Our target was a PilZ domain-containing protein from Sporosarcina. The site combined its N-terminal segment with a group of strands and the neighboring loops and helix.

The target sequence was: MRYNRHDYFRYSFEPYIPATFRIQLNNDKKLLSNEGQCEIADISTGGVKFITNLDLPVRSEILTIQLDFTIFEHPFEILGNIVWKKDAEEGYQYGFEFGEDQHADALIIEELKHHARKVKETE

The binder was a nanobody, numbered sequentially along its chain, and it began as: EVQLVESGGGLVQPGGSLRLSCAASGFNFSGSLMSWVRQAPGKGLEWVATIDPVDGSTDYVDSVKGRFTISRDNAKKSLYLQMNSLRAEDTAVYYCAKHPALSGDDGLFYRGQGTLVTVSS

The two are predicted to dock like this:
């Protein structure tokens, strides 16, 4: 079976962007866990790869979280699902996909343009 | 839950046209890379077309270039495939496919049940 792999637009951060997340409890959008700390390695219009030392229970059910971060100036608060998990040398990598009604894609692109320009100016 | 429902298939004569539709729900459609893939009888899946969520650019397998057009409507959360100048070799089940947001395994697509297109005299 052949798929033509088409890479998403993707921005890789150097250094990684600090972020926090909270787990949605009991399928109640108003009930969130305490904060967990993580770092964002990559971002696209549809999702985020983040890294944390926390071992999240993603193998048996879809885990819904709110991910909070700032790229340039805008504080994003995005609800979505963790869709994959991989071991890393010091912790775990997770794939996070934005939820249906999060509509953050255009603003993410705007924020990445500002971030990339700022990084270039300080080099 | 990701849901994709294809429609618009049917029986058409060579040289004819069909327009396929895909209704999407359960994910951020406007930020997602979307494709059409097809499976001819007794064959594996073949990629047909992709539309990029950022700039709307499109790409097609060579065998359909100039005949098929992929498009999307983010307000309706819908993906389309306009198929013109259909040929017998276009006979297949056509699937709407959502790519993972960031790459992992190339074989990991979400897809619907498919819609059958038959091109025959």
């Amino acid at each position: 079976m052949r798929y033509n792999r088409h890479d998403y637009f993707r921005y890789s951060f150097e250094p990684y962007i600090p972020a926090t997340f909270r787990i949605q409890l009991n399928n109640d959008k108003k009930l969130l866990s305490n904060e967990g700390q993580c770092e964002i390695a990559d971002i696209s219009t549809g999702g985020v790869k983040f890294i944390t030392n926390l071992d999240l229970p993603v193998r048996s059910e879809i885990l819904t979280i709110q991910l909070d971060f700032t790229i340039f100036e805008h504080p994003f608060e995005i609800l979505g699902n963790i869709v994959w998990k991989k071991d890393a040398e010091e912790g775990y990598q997770y794939g996070f996909e934005f939820g249906e009604d999060q509509h953050a894609d255009a603003l993410i692109i705007e924020e990445l343009k500002h971030h990339a320009r700022k990084v270039k100016e300080t080099e | 839950e990701v849901q994709l429902v294809e429609s618009g298939g049917g029986l058409v004569q060579p040289g004819g046209s069909l327009r396929l539709s895909c209704a999407a729900s359960g994910f951020n459609f406007s930020g997602s890379l979307m494709s059409w893939v097809r499976q001819a009888p007794g064959k594996g899946l073949e990629w047909v077309a992709t539309i990029d969520p950022v700039d709307g650019s499109t790409d097609y397998v060579d065998s359909v270039k100039g005949r098929f057009t992929i498009s999307r409507d983010n307000a309706k959360k819908s993906l389309y495939l306009q198929m013109n100048s259909l040929r017998a070799e276009d006979t297949a089940v056509y699937y709407c496919a959502k790519h993972p947001a960031l790459s992992g395994d190339d074989g990991l697509f979400y897809r619907g049940q498919g819609t059958l297109v038959t091109v025959s005299s």

All the structures and binding outcomes here were predicted by computer, and none was measured.

In the starting model, CDR3 set Ala101 and Leu102 against the target's strands and the loop around target Ser44. CDR1 reached target Phe98, Glu100 and Asp105, while CDR2 and the framework met the N-terminal segment. Each variant was built on the best design so far, which I'll call the template.

Applied to that starting template, D52E with F109W was predicted to be binding-neutral. In CDR2, Asp52 had only grazed target His6, and the longer glutamate found no steady partner. In CDR3, tryptophan lay against target Tyr3 as phenylalanine had, suggesting that either ring could serve. The template stayed unchanged.

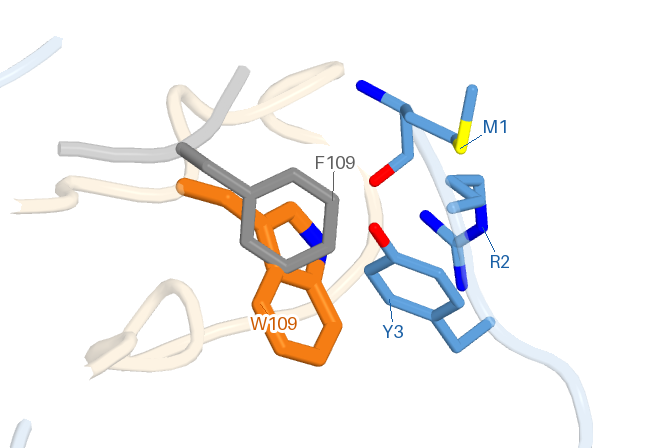
F109W is shown near target Met1, Arg2 and Tyr3, with the old side chain gray, the new one orange and the target blue. In every panel, a dashed line is a polar contact in that particular model; the discussion ignores those that don't recur across predictions.

A variant with V54W, P100D and L102N was expected to come out behind the template. Val54 had rested on target Phe9 and Ile109, and Leu102 against target Arg10, Ile43, Val48 and their neighbors. The variant could not be placed reliably, so the cost of making CDR3 more polar, or CDR2 bulkier, remained a guess.

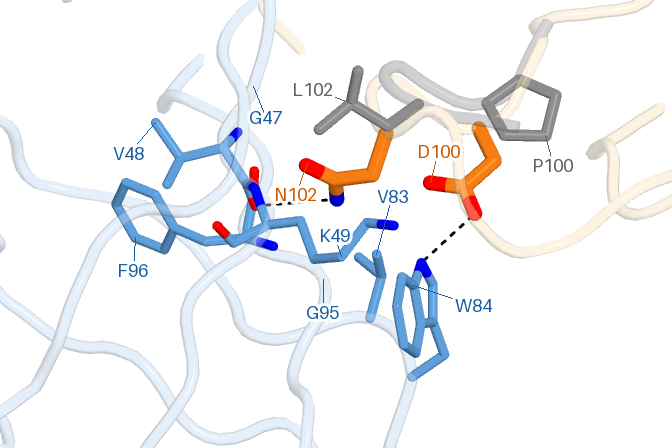
L102N and P100D appear with target Val48, Lys49, Val83 and Trp84.

Then came F27R, N28T and L102H versus the template: predicted binding was weaker. In CDR1, Phe27 had been marginal to the interface, while Asn28 had touched target Phe98. Again there was no trustworthy pose. Histidine's polar ring may have been a poor substitute for leucine, though the CDR1 mutations could also have mattered.

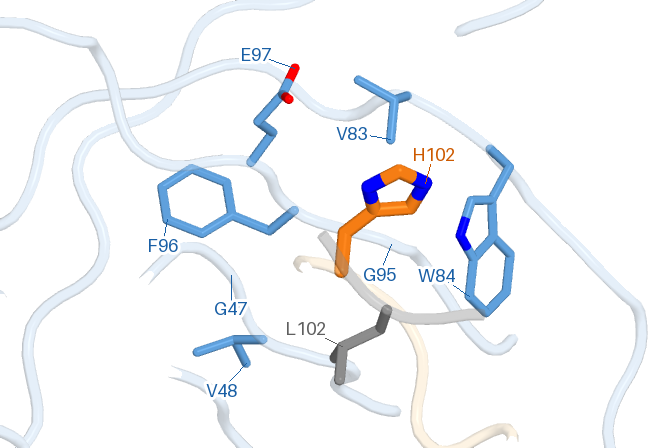
L102H is drawn among target Val48, Trp84, Phe96 and Glu97.

Together, G31Q, D106Y and F109Y disfavored binding in the model. Gly31 in CDR1 had made a backbone hydrogen bond to target Thr45, whereas Asp106 in CDR3 had no regular partner. Glycine permits backbone shapes that glutamine resists, which offered one possible explanation, but the variant's position was too uncertain to check it.

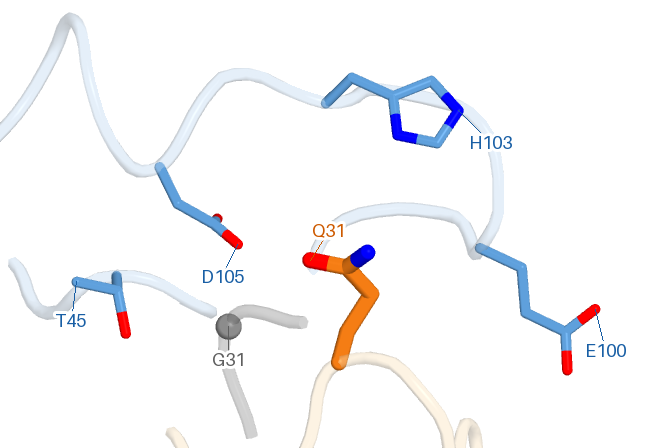
G31Q is shown with target Thr45, Glu100, His103 and Asp105.

The pair A101E and S103D was predicted to fall behind the template. Ala101 had nestled against target Tyr8, Gly46 and Glu97, and Ser103 had brushed target Arg10. No dependable pose emerged, but a glutamate at 101 would plausibly have crowded that space and brought negative charge close to target Glu97.

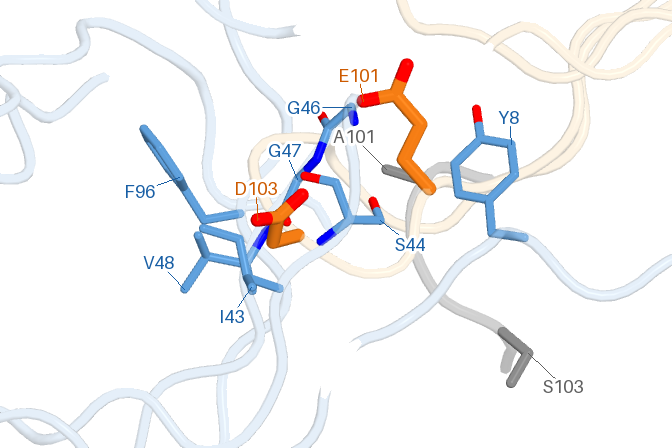
A101E and S103D are laid onto the earlier design's pose, near target Tyr8, Ser44 and Gly46.

How did G26H, S32V and A101S compare with the template? Modelled binding was weaker. Gly26 had hydrogen-bonded through its backbone to target Glu100, and Ser32 had skimmed target Tyr8. Even a small hydroxyl might have been unwelcome at binder position 101, but with CDR1 also altered and no clear pose, the cause stayed open.

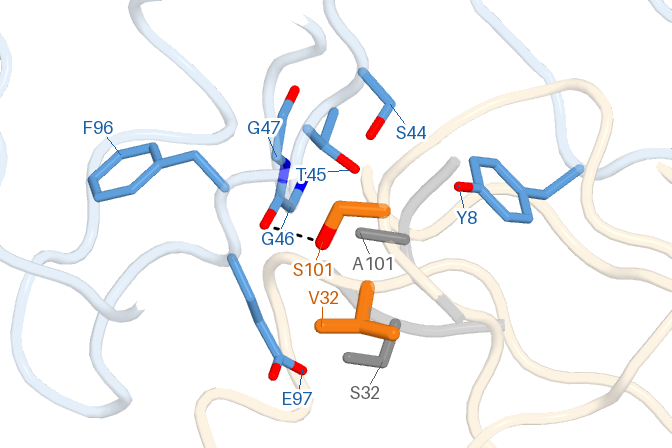
A101S and S32V appear beside target Tyr8, Thr45, Gly46 and Glu97.

Introducing G26D, L102G and Y110H was computed to disfavor binding. Tyr110 in CDR3 had made only glancing contact with target Val83. Glycine at 102, however, removed a broadly packed side chain, and Asp26 added an acid where the binder had met target Glu100. Either could have hurt, although the model offered no firm arrangement to inspect.

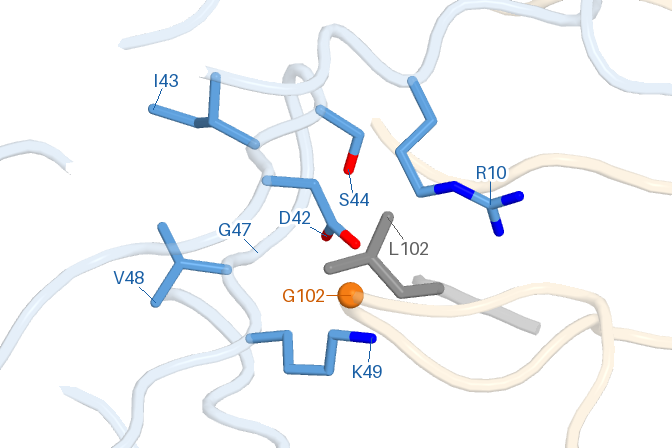
L102G is shown with target Arg10, Asp42, Ile43, Val48 and Lys49.

With N28L and F109Y, the variant was expected to come out far ahead of the template. Asn28 had simply leaned on target Phe98. Leu28 kept that contact, added packing against target Asp105, and formed a backbone-to-backbone hydrogen bond with target Phe98. A nonpolar side chain probably suited the aromatic neighbor and helped seat CDR1.

Tyr109 lay on target Tyr3 just as phenylalanine had. The contacts therefore pointed toward position 28, but neither mutation was tested alone. Both were carried forward in the new template.

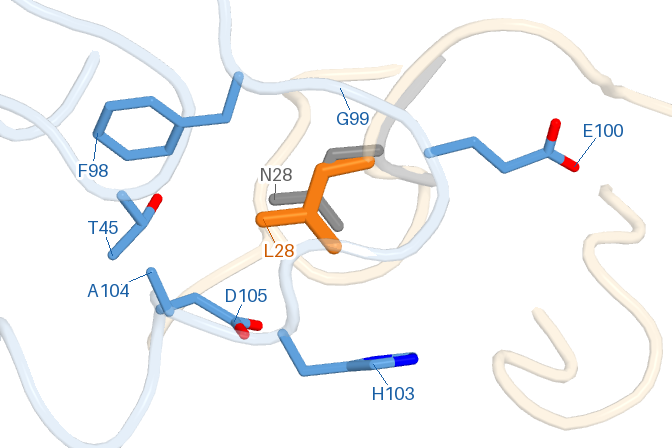
N28L is drawn with target Phe98, Glu100, His103 and Asp105.

So, L28Q, S35Y and L108W versus this template: predicted binding was far weaker. Gln28 hydrogen-bonded to target Asp105 but gave up both the packing and the backbone bond with target Phe98. Tyr35 found no lasting contact, and Trp108 hardly reached target Val83. That fitted a preference for nonpolar packing at 28, although binder Ala101 also lost its bond to target Glu97.

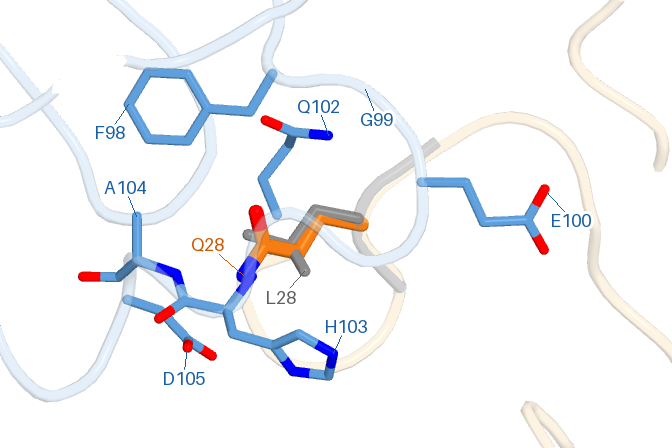
L28Q appears alongside target Phe98, Gly99, His103 and Asp105.

Applied to the template, V54A, D59R and G104D favored predicted binding. In CDR2, Asp59 had scarcely met target Arg5 and His6, whereas Arg59 packed against target Asp7 and Tyr8. The smaller Ala54 still touched target Phe9. In CDR3, Gly104 had only grazed target Trp84, but Asp104 made a hydrogen bond to target His6 and a salt bridge with target Arg10.

The pose shifted, bringing binder Leu33 onto target Tyr3 and Arg5 while Leu28 lost its backbone bond to target Phe98. Better charge matching with the N-terminal segment may have outweighed that loss. All three mutations entered the template, with the credit shared.

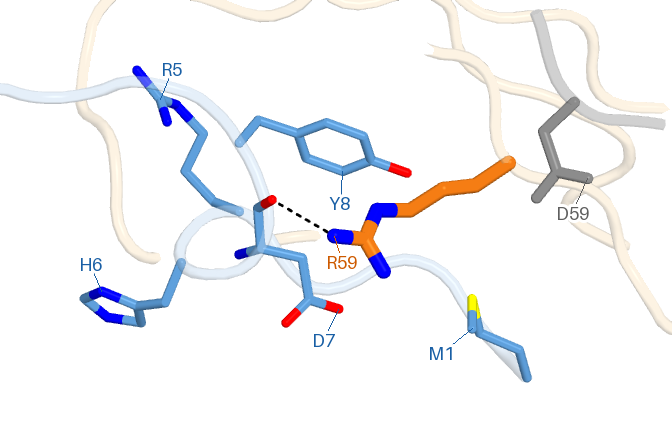
D59R is shown near target Arg5, His6, Asp7 and Tyr8.

A variant carrying L102A and D104Y was expected to land far behind that template. Ala102 touched target Val48, Gly95 and Phe96 in a shifted pose, without leucine's reach to target Arg10, Ile43 and Lys49. Tyr104 rested on target Arg10 but had neither the salt bridge nor the bond to target His6. CDR3 seemed to have lost both useful bulk and useful charge.

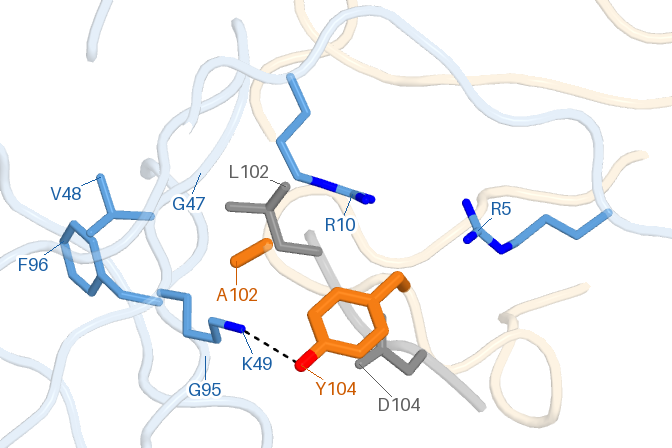
L102A and D104Y appear with target Arg10, Val48, Gly95 and Phe96.

For L33I and D106L against the template, computed binding was far weaker. Leu33 in CDR1 had spanned target Tyr3, Arg5 and Tyr8, and isoleucine retained only Tyr8. Leu106 also lost the contact that aspartate had by then made with target Tyr3. Isoleucine branches closer to the backbone, so shape may have mattered even with size and hydrophobicity preserved.

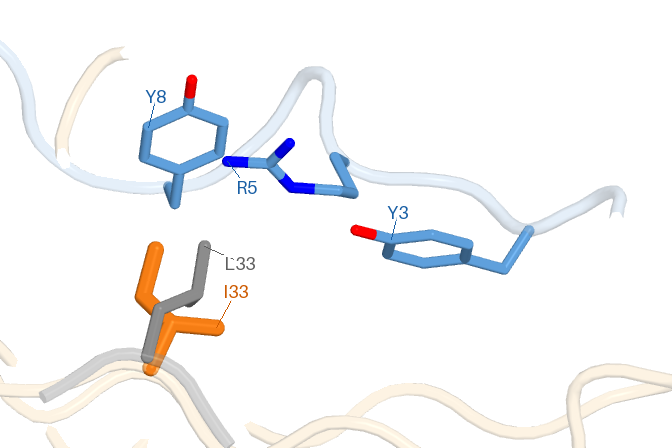
L33I is drawn beside target Tyr3, Arg5 and Tyr8.

Combining D52G with D104E strongly disfavored binding in the model. In this template, Asp52 lay against target Tyr8 and hydrogen-bonded to the backbone of target Phe9, and glycine did neither. Glu104 kept its charge but paired with target Lys86, leaving target His6 and Arg10. Both aspartates had apparently helped hold the N-terminal segment, and a salt bridge elsewhere did not compensate.

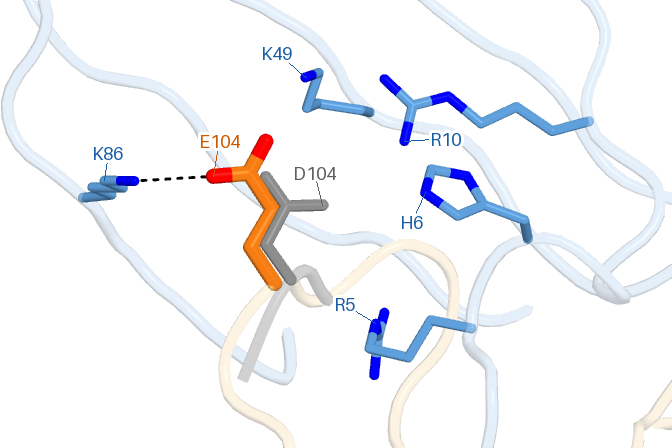
D104E is shown with target His6, Arg10, Lys49 and Lys86.

T50Y with K98R was predicted to trail the template by a wide margin. Arg98 in CDR3 preserved lysine's salt bridge with target Glu97. In CDR2, Thr50 had touched target Tyr8, whereas tyrosine met target Tyr3, and binder Leu33 and Asp52 both lost packing. The large ring may have displaced its neighbors from their contacts.

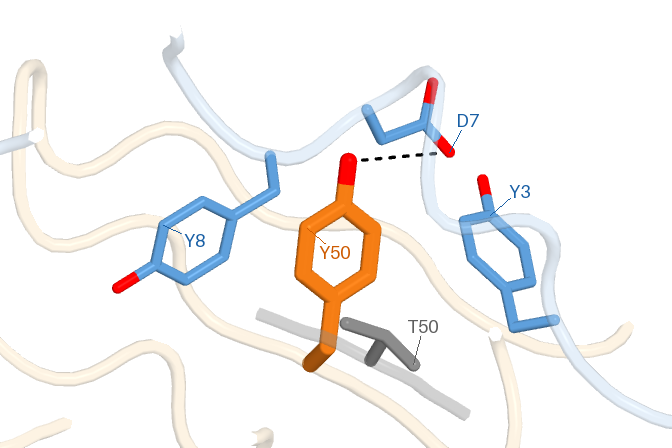
T50Y appears near target Tyr3, Asp7 and Tyr8.

And K98Y with Y110S, compared with the template? Predicted binding was much weaker. Tyr98 still packed against target Glu97 and hydrogen-bonded to it, but the salt bridge was gone. Ser110 lost a faint contact with target Val83. A neutral hydrogen bond was perhaps a poor replacement for the charge pair, though the serine could also have unsettled CDR3.

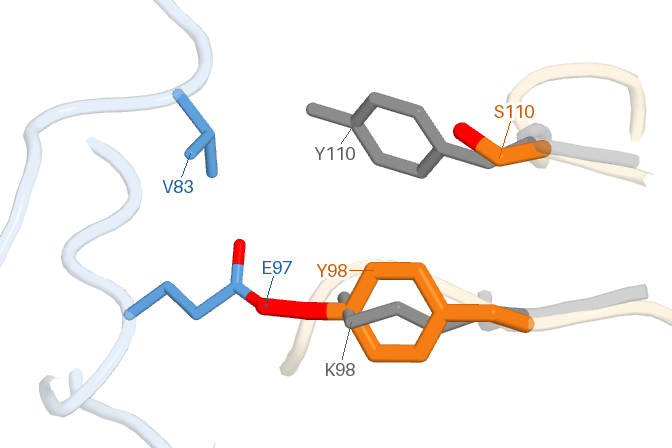
K98Y and Y110S are drawn with target Val83 and Glu97.

Placed on the template, G26D, L28Q and L102E heavily disfavored modelled binding. Where Gly26 had bonded to target Glu100, aspartate now set like charges together. Gln28 kept target Phe98 but lost target His103 and Asp105. Glu102 retained much of leucine's packing and gained a salt bridge with target Arg5, yet sat close to target Asp42. Repulsion and the cost of burying polar groups probably outweighed the new bonds.

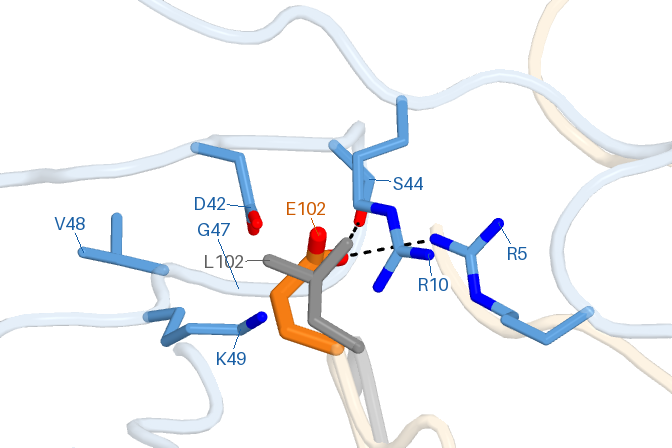
L102E is shown among target Arg5, Arg10, Asp42, Ser44 and Lys49.

The best design overall thus carried N28L, V54A, D59R, G104D and F109Y. It was predicted to bind far better than the start, and its interface was modelled with confidence.

Its sequence was: EVQLVESGGGLVQPGGSLRLSCAASGFLFSGSLMSWVRQAPGKGLEWVATIDPADGSTRYVDSVKGRFTISRDNAKKSLYLQMNSLRAEDTAVYYCAKHPALSDDDGLYYRGQGTLVTVSS

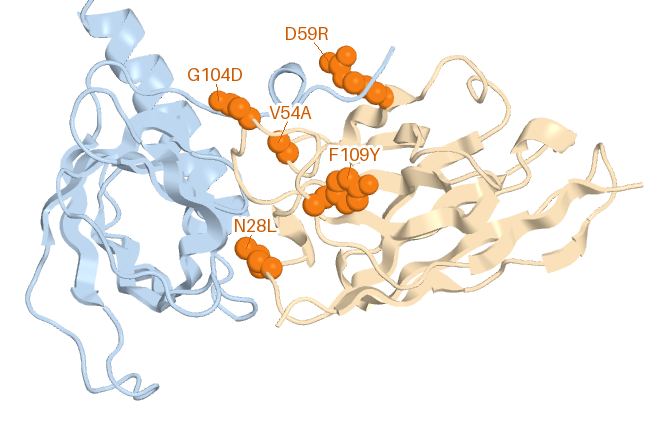
The whole final complex shows the target in pale blue and the binder in pale orange, with side chains that differ from the start as orange spheres.

So what did this target want? Because the mutations came in groups, each preference was an inference. The predictions favored leucine at binder position 28 against target Phe98, at 33 among target Tyr3, Arg5 and Tyr8, and at 102 against target Ile43 and Val48. Around these they favored Lys98 paired with target Glu97, a short acid at 104 for target His6 and Arg10, Asp52 at the backbone of target Phe9, and Arg59 beside target Asp7. Small residues suited binder positions 26, 31, 50 and 101, while 109 appeared to accept different aromatic rings.

The predictions argued against shrinking those leucines or making them polar, crowding the small positions, giving up the matched charges, and placing acids beside target Asp42, Glu97 or Glu100.